# Refining a nanobody against a bacterial cyclic nucleotide-binding domain

The target is a bacterial protein containing a cyclic nucleotide-binding domain. The binding site consists mainly of a strand and the loop that follows it, with smaller contributions from the N-terminal region and a second strand. It mixes lysine and arginine side chains with a glutamate, small nonpolar surfaces and accessible backbone.

Target sequence: MTPSEKIFSLKGILPFNRLRDSELILIAEITKYRSYAPGEKITSAGRILPKLYITIDGELTAEGPENGEKFPVPQVFGVESLLMDHPIIHSLSASEPGGANCLLINKGHFFTIMYECPELVIGFAETINYSPRIFFQILE

Starting nanobody: EVQLVESGGGQVETGGSLRLSCQASGSLAGFDAFAWFRQRPGKEREFVATIEDDDDEKTYGSSVKGRFTISRDNAKSTVYLQMNSLKPEDTAVYYCYATNEDGASWGQGTQVTVSS

Predicted complex (target, then binder):
Amino acid sequence: MTPSEKIFSLKGILPFNRLRDSELILIAEITKYRSYAPGEKITSAGRILPKLYITIDGELTAEGPENGEKFPVPQVFGVESLLMDHPIIHSLSASEPGGANCLLINKGHFFTIMYECPELVIGFAETINYSPRIFFQILE
Amino acid sequence: EVQLVESGGGQVETGGSLRLSCQASGSLAGFDAFAWFRQRPGKEREFVATIEDDDDEKTYGSSVKGRFTISRDNAKSTVYLQMNSLKPEDTAVYYCYATNEDGASWGQGTQVTVSS
């Protein structure tokens, strides 16, 4: 996936759609494209997520370990785990039949971009429009 | 274009072991992740295991965890699936999958048959 394609995709995604072109170039340089096959397991329940997952095509799904209940996953996912080290309570997989194509930001780069683009702190908070307890074990 | 070729399949008795290999025609260093999938008779393709490039993270399907081990050898451009304690339910065609910035590739598959 070319840098130009990454920038084009990011311009459609909150919070990246509010960034200047110079900031989007930085984001594109640190993102890694990953194509997940349908049903590919990304992480097991109980893990701390190592990356921010930005879904640009297809879907990710969270599945309960016991009864198999499935939950749709937000387009920008992992902020809570990266900031707070709260483990995910479900397994994370690419949905069937379409799989998922993602842009990934590792934890070190995630903190770097918030330092260099402080407006992203508020922007990431805005992507959490759900109860964190749906996906994460909250530790006190 | 990179091709993936699986080998090491065959027939084995319940409780036995097999080691599958997936050889890339190019370098493994050009890929970010490798996975194994399988298709059991009459079933849809299902996830078996993944190994990520960036810190050797390994993830397993729940039905194979503890029995199967994914690994890679960059010097040989090869990814492995060590299958231990095999069961009749493990009978399937096993497929190698590799992905990078340019997309994904699938192997042609290798048959594993576990007899009672």

All structures and binding effects here are inferred by computation, not observed in experiments. Residues are numbered sequentially along each chain, without an antibody numbering scheme. Every substitution is in the binder, and each variant is compared with the baseline, the best design up to that point.

## The CDR loops along the target's strand

We evaluate E101R, in CDR3, and this binder is predicted to bind far more weakly than the baseline. The original E101 forms a salt bridge with target K6 and a backbone-to-backbone hydrogen bond with target M1. It also packs against target Y33 and hydrogen-bonds to its backbone. With arginine, no reliable bound arrangement emerges. A plausible reason is that a positive side chain cannot replace the carboxylate as a partner for lysine.

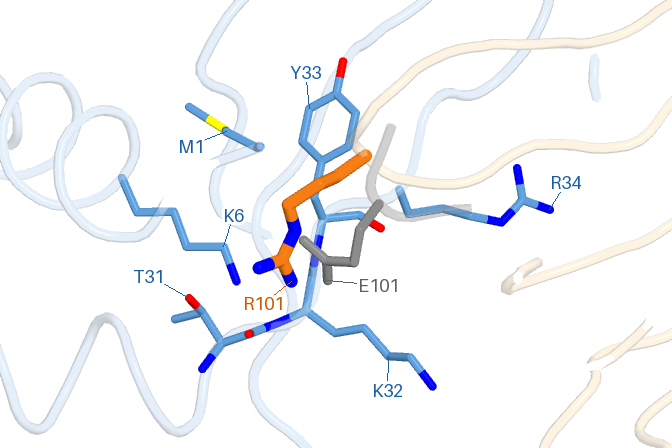
E101R is overlaid on the earlier design's pose near target M1, K6 and Y33, with the old side chain in gray, the new one in orange and target residues in blue. The close-ups each come from a single predicted structure, whose polar contacts are dashed; the text goes by what most predictions agree on, which may be fewer bonds.

If D32P and T50E are made together, the baseline is expected to remain much the better binder. In CDR1, D32 packs against target K32 and forms a salt bridge with it, while T50 in CDR2 hydrogen-bonds to target E40. The variant's placement is uncertain. Proline removes a charge and constrains the backbone, and glutamate could bring like charges together at target E40. Either might be responsible.

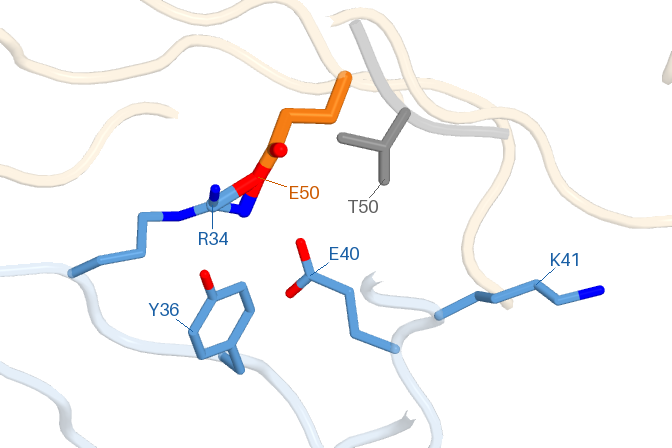
Close-up of T50E with target R34, Y36, E40 and K41.

With T99F, predicted binding moves sharply downward. T99, in CDR3, rests against target R34, and the phenylalanine variant cannot be positioned with confidence. Exchanging a small, hydroxyl-bearing side chain for a large nonpolar ring may sacrifice both fit and polarity beside the arginine.

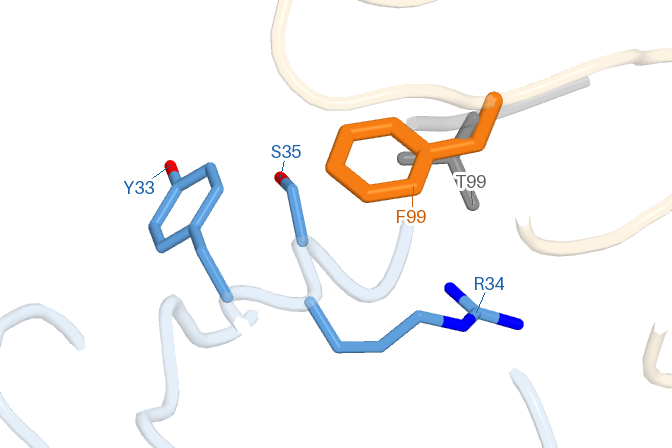
Close-up of T99F with target Y33, R34 and S35.

Testing E57D with E101P gives a binder predicted to be much weaker than the baseline. E57, in CDR2, forms a salt bridge with target R47, and aspartate keeps that charge on a shorter arm. Proline at 101 has neither the carboxylate that pairs with target K6 nor a backbone NH to donate a hydrogen bond. The complex is too uncertain to inspect, and although the proline is a natural suspect, the two effects cannot be separated.

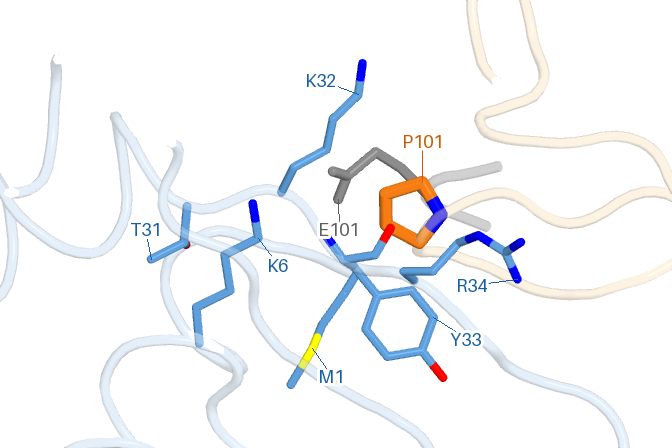
E101P is overlaid on the earlier design's pose beside target M1, K6 and Y33.

## CDR1 and CDR3 in and around the contact surface

Once F34Y is introduced, the baseline is predicted to be outperformed. Neither phenylalanine nor tyrosine at this CDR1 position makes a persistent contact with the target, and the only contact change is that binder D32 stops packing against target K32. The contacts do not explain the gain, though the added hydroxyl might influence how the loop sits. F34Y joins the baseline.

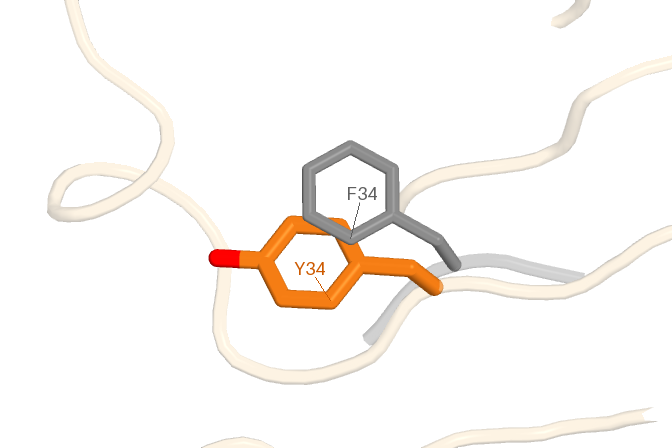
Close-up of F34Y, with no target residue near enough to be drawn.

For T99V, the direction of predicted binding is steeply downward. Valine is almost the same size and shape as the threonine that lies against target R34, yet no dependable pose results. Bulk alone is therefore an unlikely explanation at this position. Valine and phenylalanine both lack the hydroxyl, which suggests that this polar group matters.

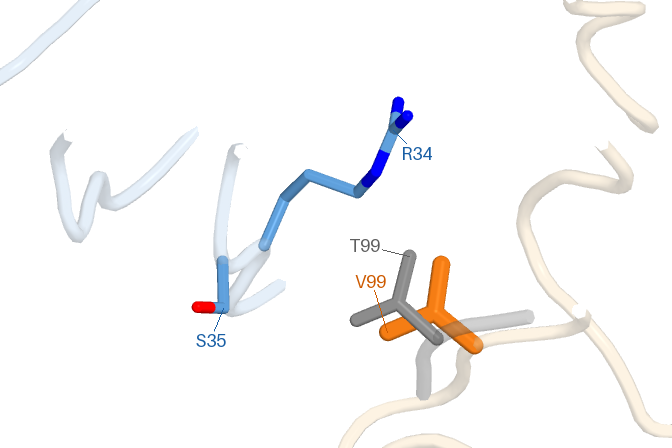
Close-up of T99V with target R34 and S35.

Evaluating Y97L, in CDR3, yields a far weaker binder in the prediction. Y97 does two jobs: it hydrogen-bonds to the backbone of target S35 and packs against target A37. The leucine variant has no well-defined placement. Leucine offers nonpolar surface, but it is shorter and cannot make a side-chain hydrogen bond, which probably accounts for the loss.

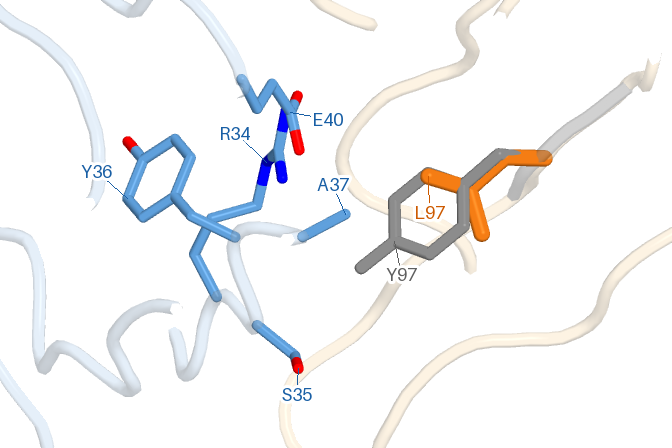
Y97L is overlaid on the earlier design's pose near target S35, Y36 and A37.

## Around the target's arginines

If A33D and E57Y go in together, the new binder is expected to surpass the baseline. In CDR1, A33 only packs against target R34, whereas D33 keeps that packing and adds a salt bridge. In CDR2, E57 packs against target R47 and pairs with its charge. Y57 gives up the salt bridge but retains the packing, adds packing and a hydrogen bond with target T43, and hydrogen-bonds to the backbone of target S44.

The neighbors adjust as well. Binder E52 switches its salt bridge from target R34 to R47, and binder D55 also pairs with R47. Binder T59 gains a hydrogen bond to the backbone of target K41, while binder Y60 loses its backbone hydrogen bond to that residue. Both arginines thus have acidic partners while the tyrosine covers more of the loop, a plausible source of the gain. Neither substitution can be credited alone, and both are carried forward.

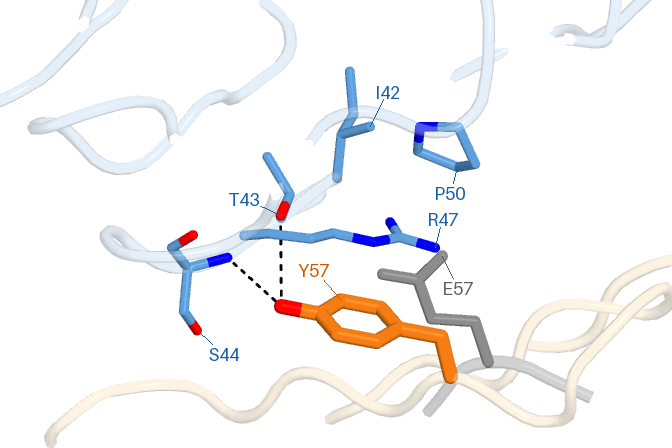
Close-up of E57Y with target T43, S44 and R47.

## CDR3 near the target's strand and N-terminus

N100I sends predicted binding sharply downward. N100 only grazes target Y33, and isoleucine makes no lasting contact. However, the binder shifts on the target, and its E101 loses both the packing against target Y33 and the hydrogen bond to that residue's backbone. Asparagine can adopt backbone conformations that branched isoleucine disfavors, so it may help shape the loop that presents E101.

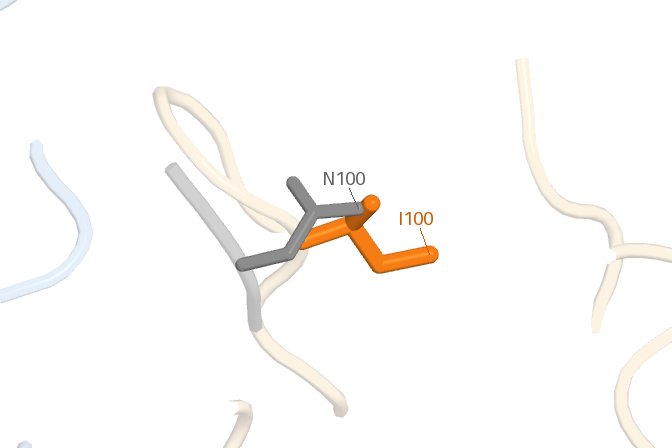
Close-up of N100I, with the old binder overlaid on the new pose and no target residue near enough to be drawn.

When Y97S is evaluated, the binder is computed to fall far short of the baseline. No trustworthy complex emerges. Serine has a hydroxyl, but is probably too short to reach the backbone of target S35 or cover target A37 as tyrosine does. Together with the leucine result, this suggests that the position needs the ring and the hydroxyl in combination.

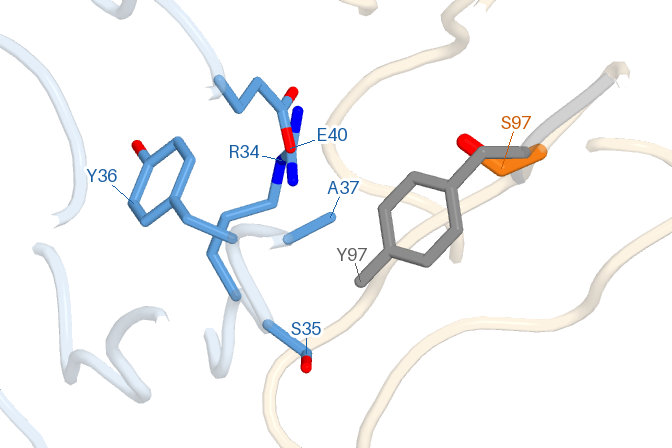
Y97S is overlaid on the earlier design's pose near target S35, Y36 and A37.

Should E101F be adopted, the baseline is predicted to bind much better than the variant. Phenylalanine could in principle pack against target Y33, but it cannot pair with target K6, and its pose remains unresolved. Arginine, proline and phenylalanine differ greatly yet all lack the carboxylate, which points to that group as the likely requirement.

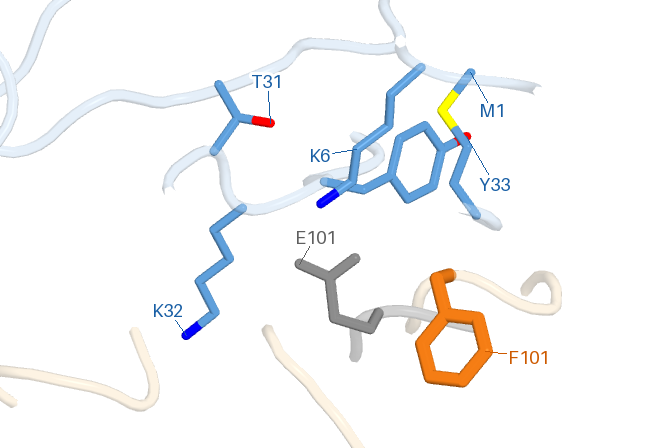
Close-up of E101F with target M1, K6 and Y33.

## CDR2 against the target's loop and second strand

For T59W, predicted binding drops by a wide margin. T59 hydrogen-bonds to the backbone of target K41 and packs against target K41 and T43. Tryptophan touches more of the target, at K41, I42, T43, S44 and S91, but lacks that hydrogen bond. Binder Y57 also loses its packing on target T43 and its bond to the S44 backbone, and binder D55 loses target R47. The large ring appears to displace its neighbors, trading specific interactions for broader contact.

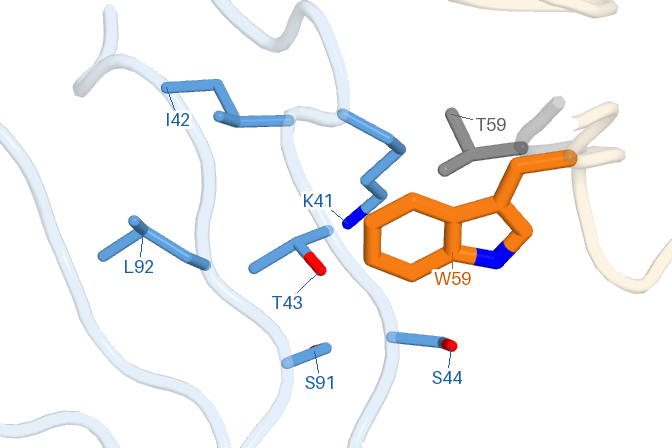
Close-up of T59W with target K41, I42, T43, S44 and S91.

We evaluate D55Y, and this binder is modelled as much weaker than the baseline. D55 forms a salt bridge with target R47, whereas tyrosine finds no stable contact. The salt bridges from binder E52 to target R47 and from binder D54 to target K51 also disappear, as does the bond from binder Y57 to the target S44 backbone. A new backbone hydrogen bond from binder K58 to target R47 apparently cannot compensate. The acidic residues of CDR2 seem to work as a network.

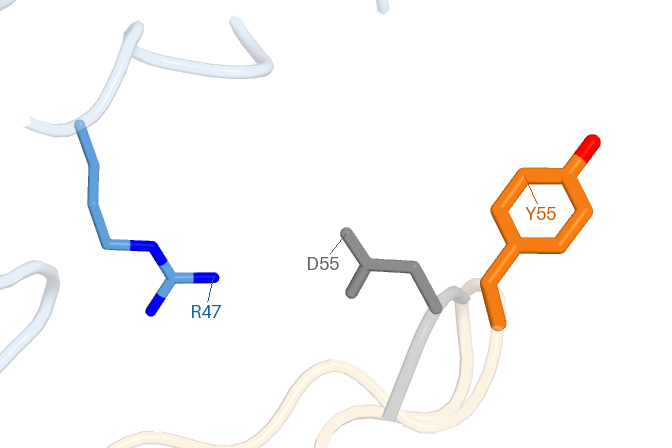
Close-up of D55Y with target R47.

If D54E is made, the baseline is predicted to be overtaken. Both aspartate and glutamate form a salt bridge with target K51, so no new contact explains the difference. The extra methylene may let the carboxylate reach the lysine more comfortably. D54E is carried forward.

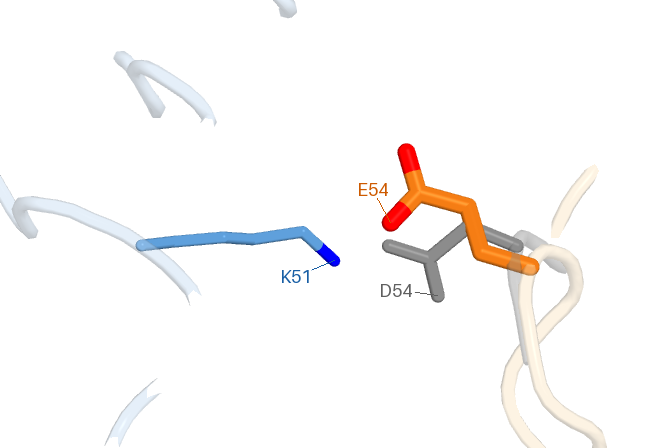
Close-up of D54E with target K51.

With E54N and Y57W together, expected binding moves far downward. Asparagine removes the charge that pairs with target K51. Tryptophan is bulkier than tyrosine and lacks its hydroxyl, so it may not reproduce the packing on target T43 and R47 or the bond to the S44 backbone. The variant has no convincing pose, and the loss cannot be assigned to either substitution.

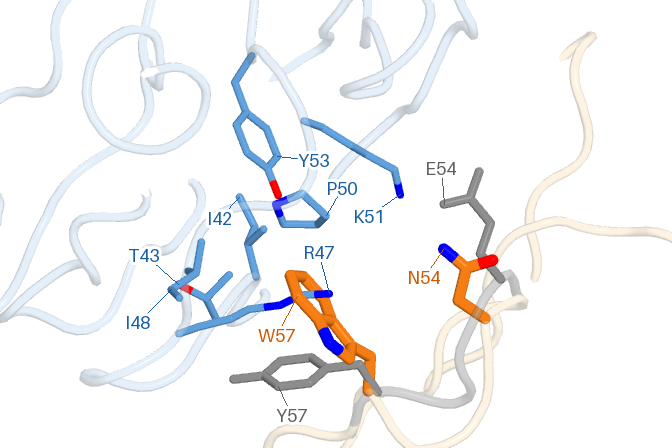
Y57W and E54N are overlaid on the earlier design's pose near target T43, R47 and K51.

## The interface as a whole

The best design carries A33D, F34Y, D54E and E57Y. It is predicted to bind far better than the starting nanobody, with a confidently modelled interface.

Final nanobody: EVQLVESGGGQVETGGSLRLSCQASGSLAGFDDYAWFRQRPGKEREFVATIEDEDDYKTYGSSVKGRFTISRDNAKSTVYLQMNSLKPEDTAVYYCYATNEDGASWGQGTQVTVSS

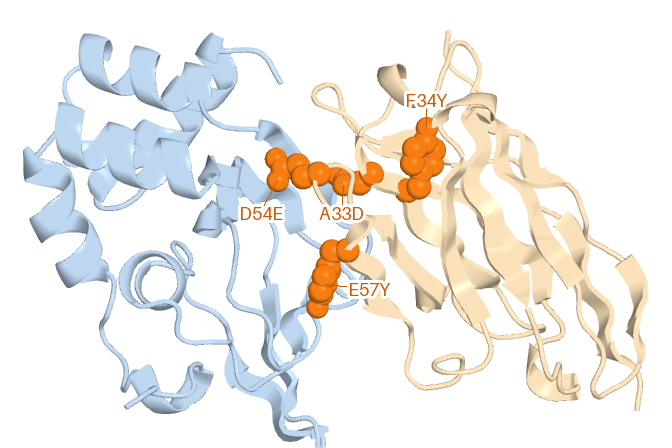
The whole final complex, with the target in pale blue, the binder in pale orange and side chains that differ from the start as orange spheres.

The predictions favor acidic binder side chains facing the target's positive charges: E101 at K6, D33 at K32 and R34, E52 and D55 at R47, and E54 at K51. They also favor tyrosines that combine packing with a hydrogen bond to the target's backbone, with Y97 at S35 and A37, and Y57 at T43, S44 and R47. Binder framework residues F37, F47 and W106, which were not varied, pack against the target's A37 to K41 stretch.

Small polar residues suit binder positions 59 and 99. T59 bonds to the backbone of target K41, and in the final model T99 hydrogen-bonds to target R34, consistent with a role for its hydroxyl. Binder Y34 and N100 are preferred despite having little or no direct contact.

The predictions argue against removing the charge at binder positions 55 or 101, replacing Y97 with a smaller residue, and putting bulky or nonpolar side chains at 59, 99 or 100. On this target, they favor matched charges and well-placed hydrogen bonds over simply covering more surface.